A histidine on a loop between helices marks one edge of the binding site on the target, a DUF3847 domain-containing protein from Selenomonas. Beside it lies a largely nonpolar helical surface bordered by charged residues. Every structure and outcome here reflects a computed picture of the interface, and none comes from an experiment.

Target sequence: MASLKQMEKRWENLRRKQEALQQEMKKTKRNMEVQRTNDIGRIIRKTGFPVHNMAILIGALVHAKERIDAGDHQTMDQYISCYTRFQAEHPDAGLDDFMEEAAVQQEEIPESLGSEGGEETNGE

Starting binder: SRLSRFLEEAAEYVRRLFREEAAENGEDPDAAEASGGMSEESFRRFVRFLAREIVENNRYLRSR

Structure prediction before any mutation:
Amino acid sequence: MASLKQMEKRWENLRRKQEALQQEMKKTKRNMEVQRTNDIGRIIRKTGFPVHNMAILIGALVHAKERIDAGDHQTMDQYISCYTRFQAEHPDAGLDDFMEEAAVQQEEIPESLGSEGGEETNGE
Amino acid sequence: SRLSRFLEEAAEYVRRLFREEAAENGEDPDAAEASGGMSEESFRRFVRFLAREIVENNRYLRSR
């Protein structure tokens, strides 16, 4: 049977393997974040949005926020229509895979504002 | 709503990125905002912010 000394060495080897796996997981996570960033940037550029115009970028974000706060379902429906058309025009952008993951997790009817949609959820 | 707060934070972040870049270049941030130009590096930082928020939002939903 293994001696106490042999068991201690085995435990130390397992601990070192655990540390190595943690470092490999950290590296992989970092690579995934980079890839996701690149994918999102590529998608945004495919929309033709003027990404180097700060005023338009900020204006679009603020305008969307104001429409959501006002409960402007017509504008939200227009956003969804634009997305649907963009998705049909760019089947090679990988949008289906990306949005499929998000849709499963976010659930909601996008045109229905002021409802739940995870407002009462925790995890933070 | 959570989406509304995210949009507000995103807009504030973009504005801050632009102002920091102007200051780094020795420009007046207020005057640079009037020009409205955004560098490639600032855009990449904004996209990284978006990607991180999407991951955090997915993790939040999964914890339910």

The binder has 64 residues in three helices. Helix 1 lies along the target from Met54 to Asp69, the loop after helix 2 runs past the histidine, His52, and helix 3 covers target Arg36 to Arg45. Each design applies swaps to the reference, the best binder so far. Swapped residues always belong to the binder.

## Design 1

Ala11 to Phe, Ser39 to Tyr and Arg59 to Tyr are together disfavored by the calculation, and the reference stays. Ala11 sits against target Leu61, whereas Ser39 only grazes target His52 and Arg59 has no consistent partner. The variant cannot be placed with confidence. A phenyl ring may be too bulky at position 11, though that swap is not isolated.

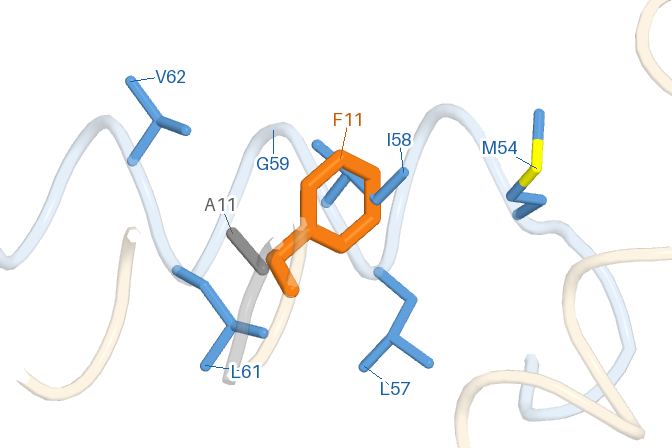
Ala11 to Phe, overlaid on the earlier pose near target Leu57, Ile58 and Leu61, with the old side chain gray, the new one orange and target residues blue. Each close-up shows one of several predicted models, with close polar atoms joined by dashes; the discussion ignores those that don't recur across predictions.

## Design 2

With Met38 to Arg, Tyr60 to Val and Ser63 to Asn, the modelled interaction gets weaker, so none is kept. Met38 hydrogen-bonds through its backbone to target His52 and rests against His52 and Leu57; the other two positions contribute little contact. No reliable pose emerges, possibly because arginine brings a charge into a partly nonpolar spot.

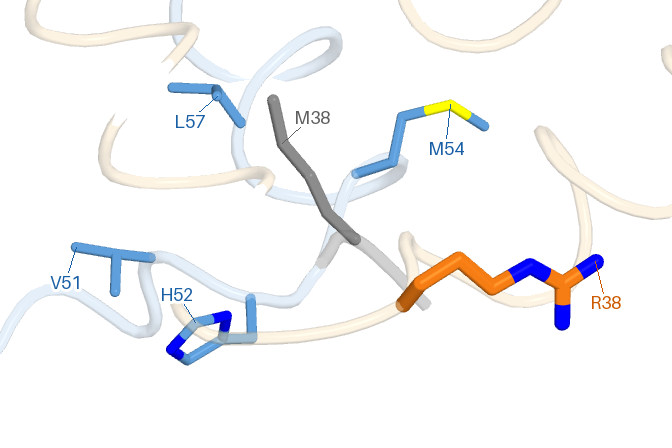
Met38 to Arg, overlaid on the earlier pose beside target Val51, His52, Met54 and Leu57.

## Design 3

Phe18 to Thr, Met38 to Val and Arg64 to Gln are computed to be unfavorable as a set and are dropped. In the reference, Phe18 covers target Met54, Met38 meets His52 and Leu57, and Arg64 is free. Shrinking two neighboring contacts at once may cost too much packing, but the variant's placement is too uncertain to show this.

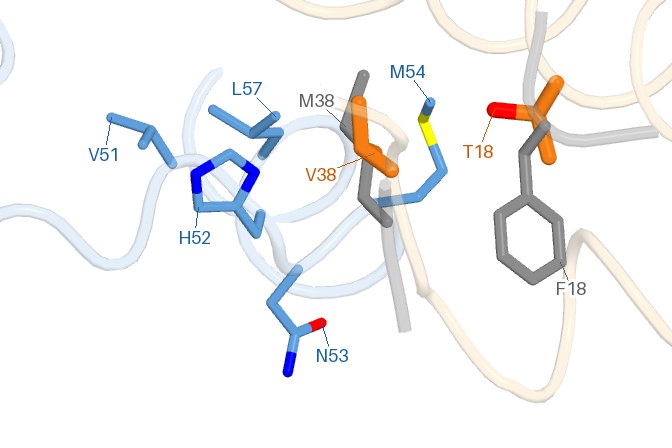
Met38 to Val and Phe18 to Thr near target His52, Met54 and Leu57.

## Design 4

After Ala10 to Leu, Val14 to Ala and Gly37 to Glu, the modelled interface improves, and this becomes the reference. Leu10 packs against target Leu61, which alanine hardly reached. Ala14 keeps target Ile58 but gives up Leu57, and loop position 37 still only brushes His52. The added nonpolar contact at position 10 is a plausible source of the gain.

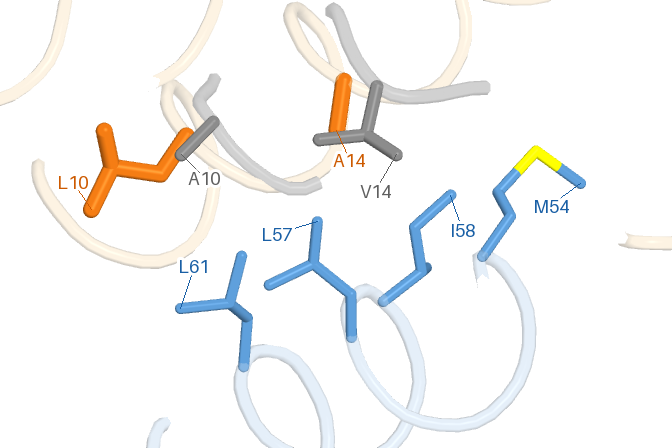
Val14 to Ala and Ala10 to Leu facing target Leu57, Ile58 and Leu61.

## Design 5

Phe18 to Val with Ala51 to Ser is favored by the calculation, and both carry forward. Val18 still contacts target Met54, so an aromatic ring appears unnecessary there. In helix 3, position 51 shifts from target Arg36 to Thr37, a polar neighbor that may suit a small hydroxyl side chain. The two effects cannot be separated.

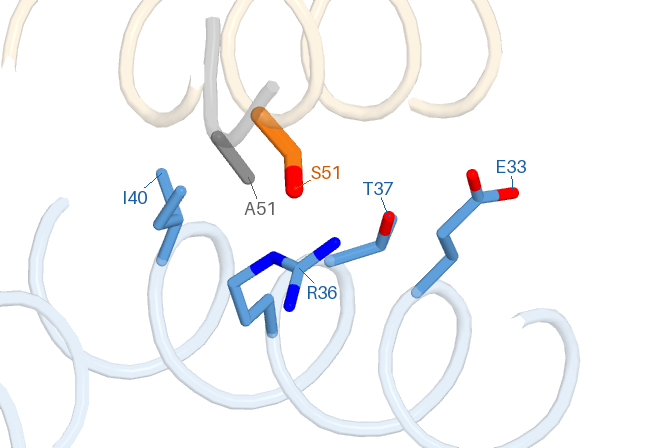
Ala51 to Ser among target Glu33, Arg36, Thr37 and Ile40.

## Design 6

Arg15 to Asn, Arg48 to Ala and Arg62 to Lys leave the modelled interaction about the same, and the reference stands. Positions 15 and 48 are marginal contacts before and after. Lys62 loses the arginine's hydrogen bond to the backbone of target Ala103 and its packing on Ala103 and Gln106, while binder Ser51 leaves target Thr37. These contacts seem dispensable here.

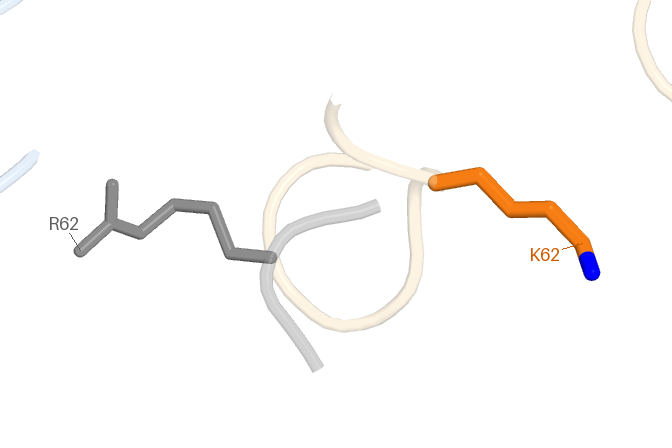
Arg62 to Lys, with the old binder overlaid on the new pose and no target residue close enough to draw.

## Design 7

With Met38 to Val, Val47 to Leu and Asn58 to Leu, the modelled interaction gets stronger, giving a new reference. Near the end of helix 3, Leu58 lies against target Ala102, Ala103 and Gln106, where asparagine only skimmed Ala102; this extra burial may explain the gain. Leu47 keeps target Ile40 and Gly41 but releases Thr37. Val38 loses target Leu57 yet retains Met54 and the backbone bond to His52, so valine is tolerated here despite design 3. Elsewhere, binder Phe46 gains target Met54, while Phe43 loses Ile44 and Arg62 loses its hold on Ala103.

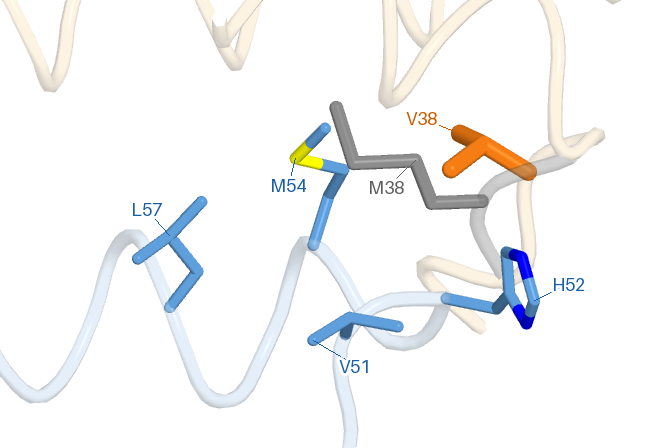
Met38 to Val beside target Val51, His52, Met54 and Leu57.

## Design 8

Arg44 to Gln, Asn57 to Leu and Arg64 to Gln are computed to be favorable and enter the reference. The contacts do little to explain this: Gln44 just brushes target Arg45, Leu57 has no steady partner, and position 64 loses a faint contact with target Ile80. Less positive charge near Arg45, or a steadier helix 3, might contribute.

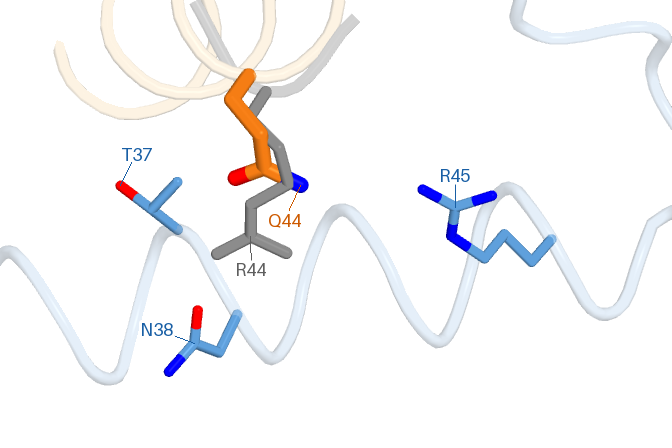
Arg44 to Gln near target Thr37, Asn38 and Arg45.

## Design 9

Under Gly36 to Leu, Val38 to Ser and Glu40 to Asp, the modelled interface deteriorates sharply, and the swaps are discarded. In the reference, the backbones of Gly36 and Val38 pair with target Met54 and His52, and Glu40 bridges to Arg45 and hydrogen-bonds to His52. The variant has no dependable pose. Leucine may restrict the loop, serine offers less nonpolar surface, and aspartate has a shorter reach; any of these could matter.

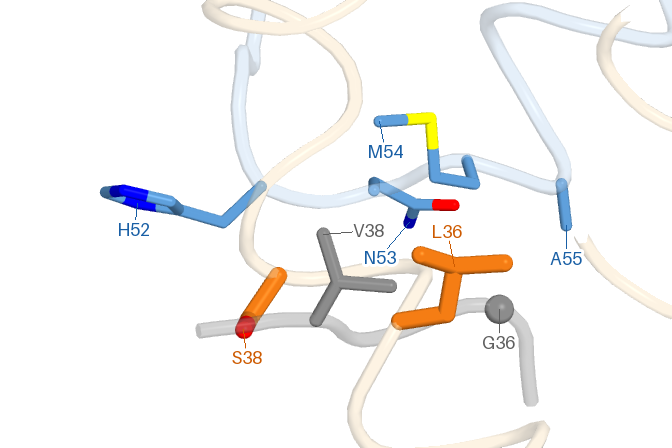
Gly36 to Leu and Val38 to Ser, overlaid on the earlier pose along target His52 to Ala55.

## Design 10

Glu8 to Asn with Val38 to Pro is strongly disfavored by the calculation, leaving the reference in place. Asn8 rests on target Lys65 as glutamate did, though without the complementary charge. Pro38 keeps target Met54 but loses both packing and backbone pairing with His52, consistent with proline having no amide hydrogen to donate. Binder Glu40 also loses its bond to His52, and Phe43 leaves target Arg45, suggesting that the disturbance spreads beyond the loop.

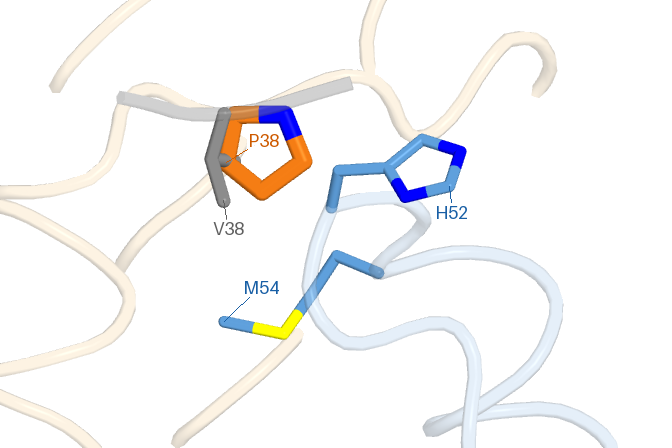
Val38 to Pro beside target His52 and Met54.

## Design 11

Gln44 to Glu and Val55 to Glu make the modelled interaction weaker and are not retained. Glu44 has no steady partner. Val55 packs against target Arg36 and Ala102; glutamate instead forms a salt bridge with Arg36 but also approaches the like charge of target Glu33. Binder Leu58 loses target Ala102 and Ala103. Repulsion and lost packing probably outweigh the bridge and a new hydrogen bond from binder Ser51 to target Thr37.

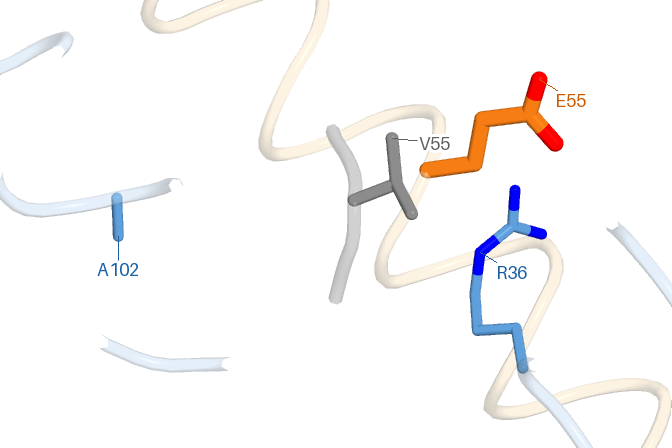
Val55 to Glu near target Arg36 and Ala102.

## Design 12

Glu33 to Gln with Glu40 to Leu is computed to be highly unfavorable, and the reference is kept. Binder position 33, in helix 2, barely reaches target Ala55 either way. Leu40 leans on target His52 but can form neither the hydrogen bond to it nor the salt bridge with Arg45, which likely explains the drop. Binder Phe43 again leaves Arg45, and a new bridge between binder Arg52 and target Glu33 does not compensate.

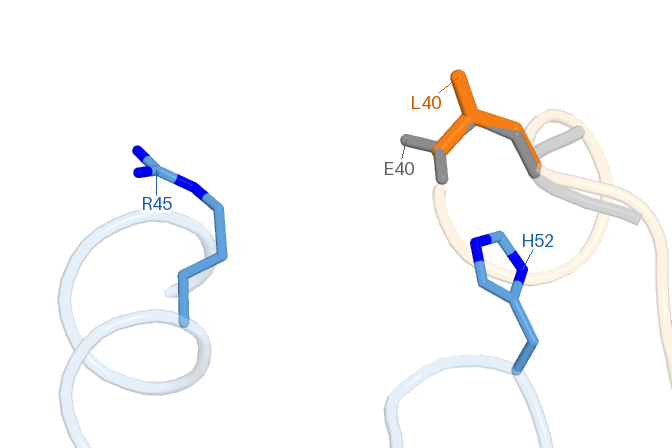
Glu40 to Leu with target Arg45 and His52.

## Design 13

With Glu33 to Lys, Arg48 to Lys and Leu50 to Ile, the modelled interface deteriorates, so all three are set aside. Lys33 loses the faint contact with target Ala55, Lys48 loosens from Thr37, and Ile50 still meets Ile40. Meanwhile, binder Arg15 gains target Ile58, and Ser51 gains hydrogen bonds to Arg36 and Thr37. These mixed changes offer no clear cause.

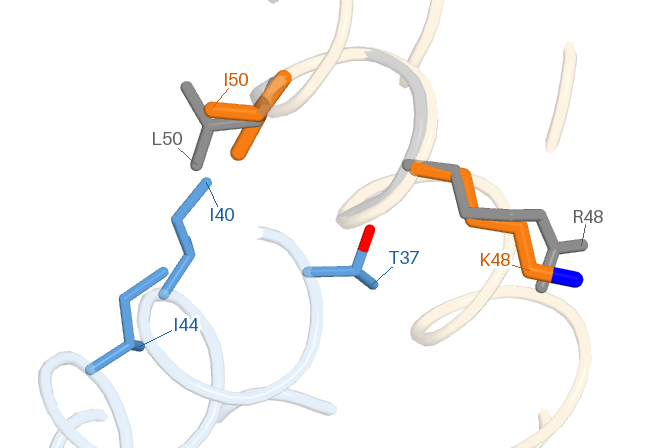
Leu50 to Ile and Arg48 to Lys facing target Thr37, Ile40 and Ile44.

## Design 14

Ser4 to His, Glu33 to Asp and Glu37 to Asp make the modelled interaction much weaker, and none carries forward. His4 preserves the hydrogen bond to target Asp69 and packs against Lys65, which binder Glu8 no longer contacts. Both aspartates touch the target only lightly, around His52 to Ala55. The contacts do not account for so large a loss, though aspartate's lower helix propensity could matter at position 33.

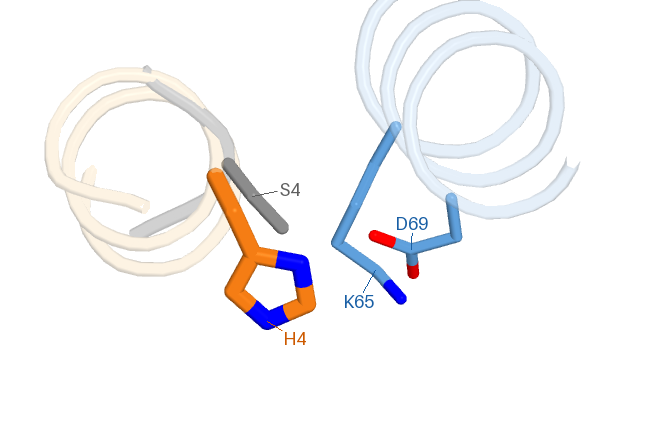
Ser4 to His near target Lys65 and Asp69.

## Design 15

Ser35 to Ala, Glu37 to Pro and Leu50 to Met are disfavored by the calculation, and the reference holds. Positions 35 and 37 remain at the fringe, near target Asn53. Leu50 sits firmly on target Ile40, whereas the more flexible methionine only grazes Ile40 and Ile44. Binder Ser51 loses target Thr37, while Arg15 gains Ile58. Looser helix 3 packing or a constrained loop may be responsible.

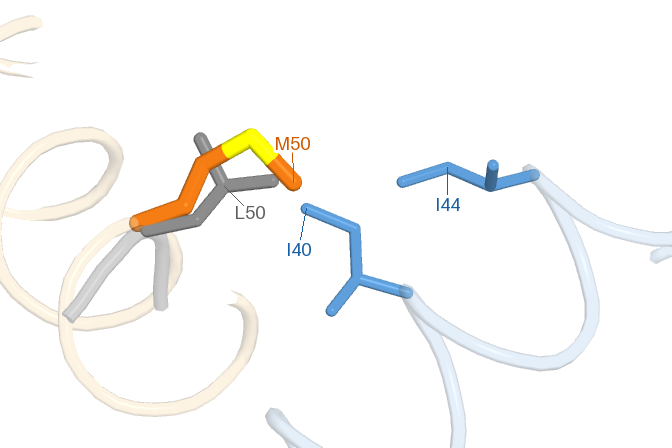
Leu50 to Met beside target Ile40 and Ile44.

## Design 16

Ile54 to Val, Val55 to Ala and Arg62 to Met leave the modelled interface essentially level, and the reference is unchanged. The smaller Val54 loses target Phe98 and most of its contact with Ile40, and Ala55 withdraws from Arg36 and Ala102. Met62, however, packs against target Gln106 and Glu107, where arginine only brushed Glu100 and Ala103. Binder Ser51 gains hydrogen bonds to target Arg36 and Thr37, and Leu58 trades Ala103 for Gln106. Gains and losses may cancel.

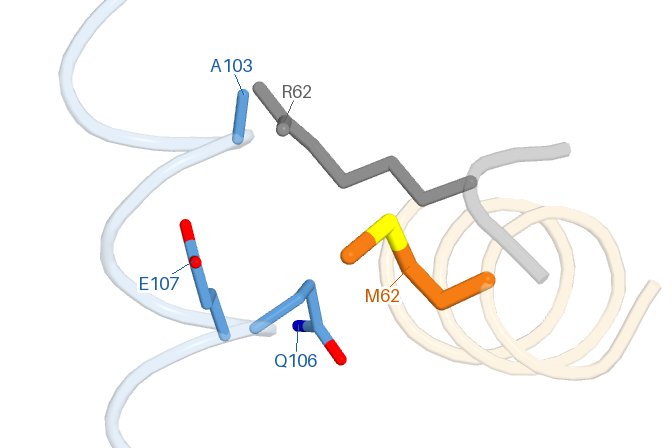
Arg62 to Met near target Ala103, Gln106 and Glu107, with the old binder overlaid on the new pose.

## What the predictions favor

Design 8 is the best overall, combining the swaps of designs 4, 5, 7 and 8. Its predicted interface is confident and far better than the starting one.

Final binder: SRLSRFLEELAEYARRLVREEAAENGEDPDAAEASGEVSEESFQRFLRFLSREIVELLRYLRSQ

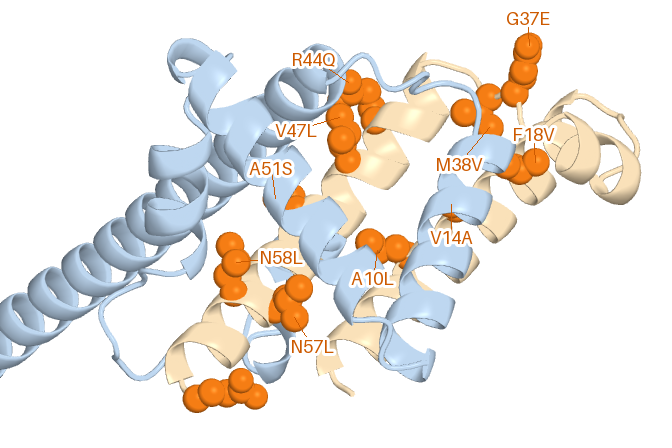
The final complex, with the target pale blue, the binder pale orange and side chains that differ from the start as orange spheres.

The predictions favor a binder that pairs its loop backbone with target His52 and Met54, using Gly36 and a nonpolar residue such as Val38, followed by Glu40 to reach target Arg45 and His52. Along helix 1, they favor aliphatic side chains: Leu7 at target Ala64 and Lys65, Leu10 and small Ala11 at Leu61, Ala14 at Ile58 and Val18 at Met54, with Ser4 bonding to Asp69. Along helix 3, binder Phe43, Phe46, Leu47, Leu50 and Ile54 cover the nonpolar surface, Ser51 fits beside target Thr37, and Val55 and Leu58 extend the packing to Ala102.

Because the swaps come in groups, the cautions are inferences. The calculations argue most strongly against proline at binder position 38 and against losing the glutamate at 40. More tentatively, they discourage bulk at 11 and 36, charged or polar side chains at 38, and an acid at 55, close to target Glu33.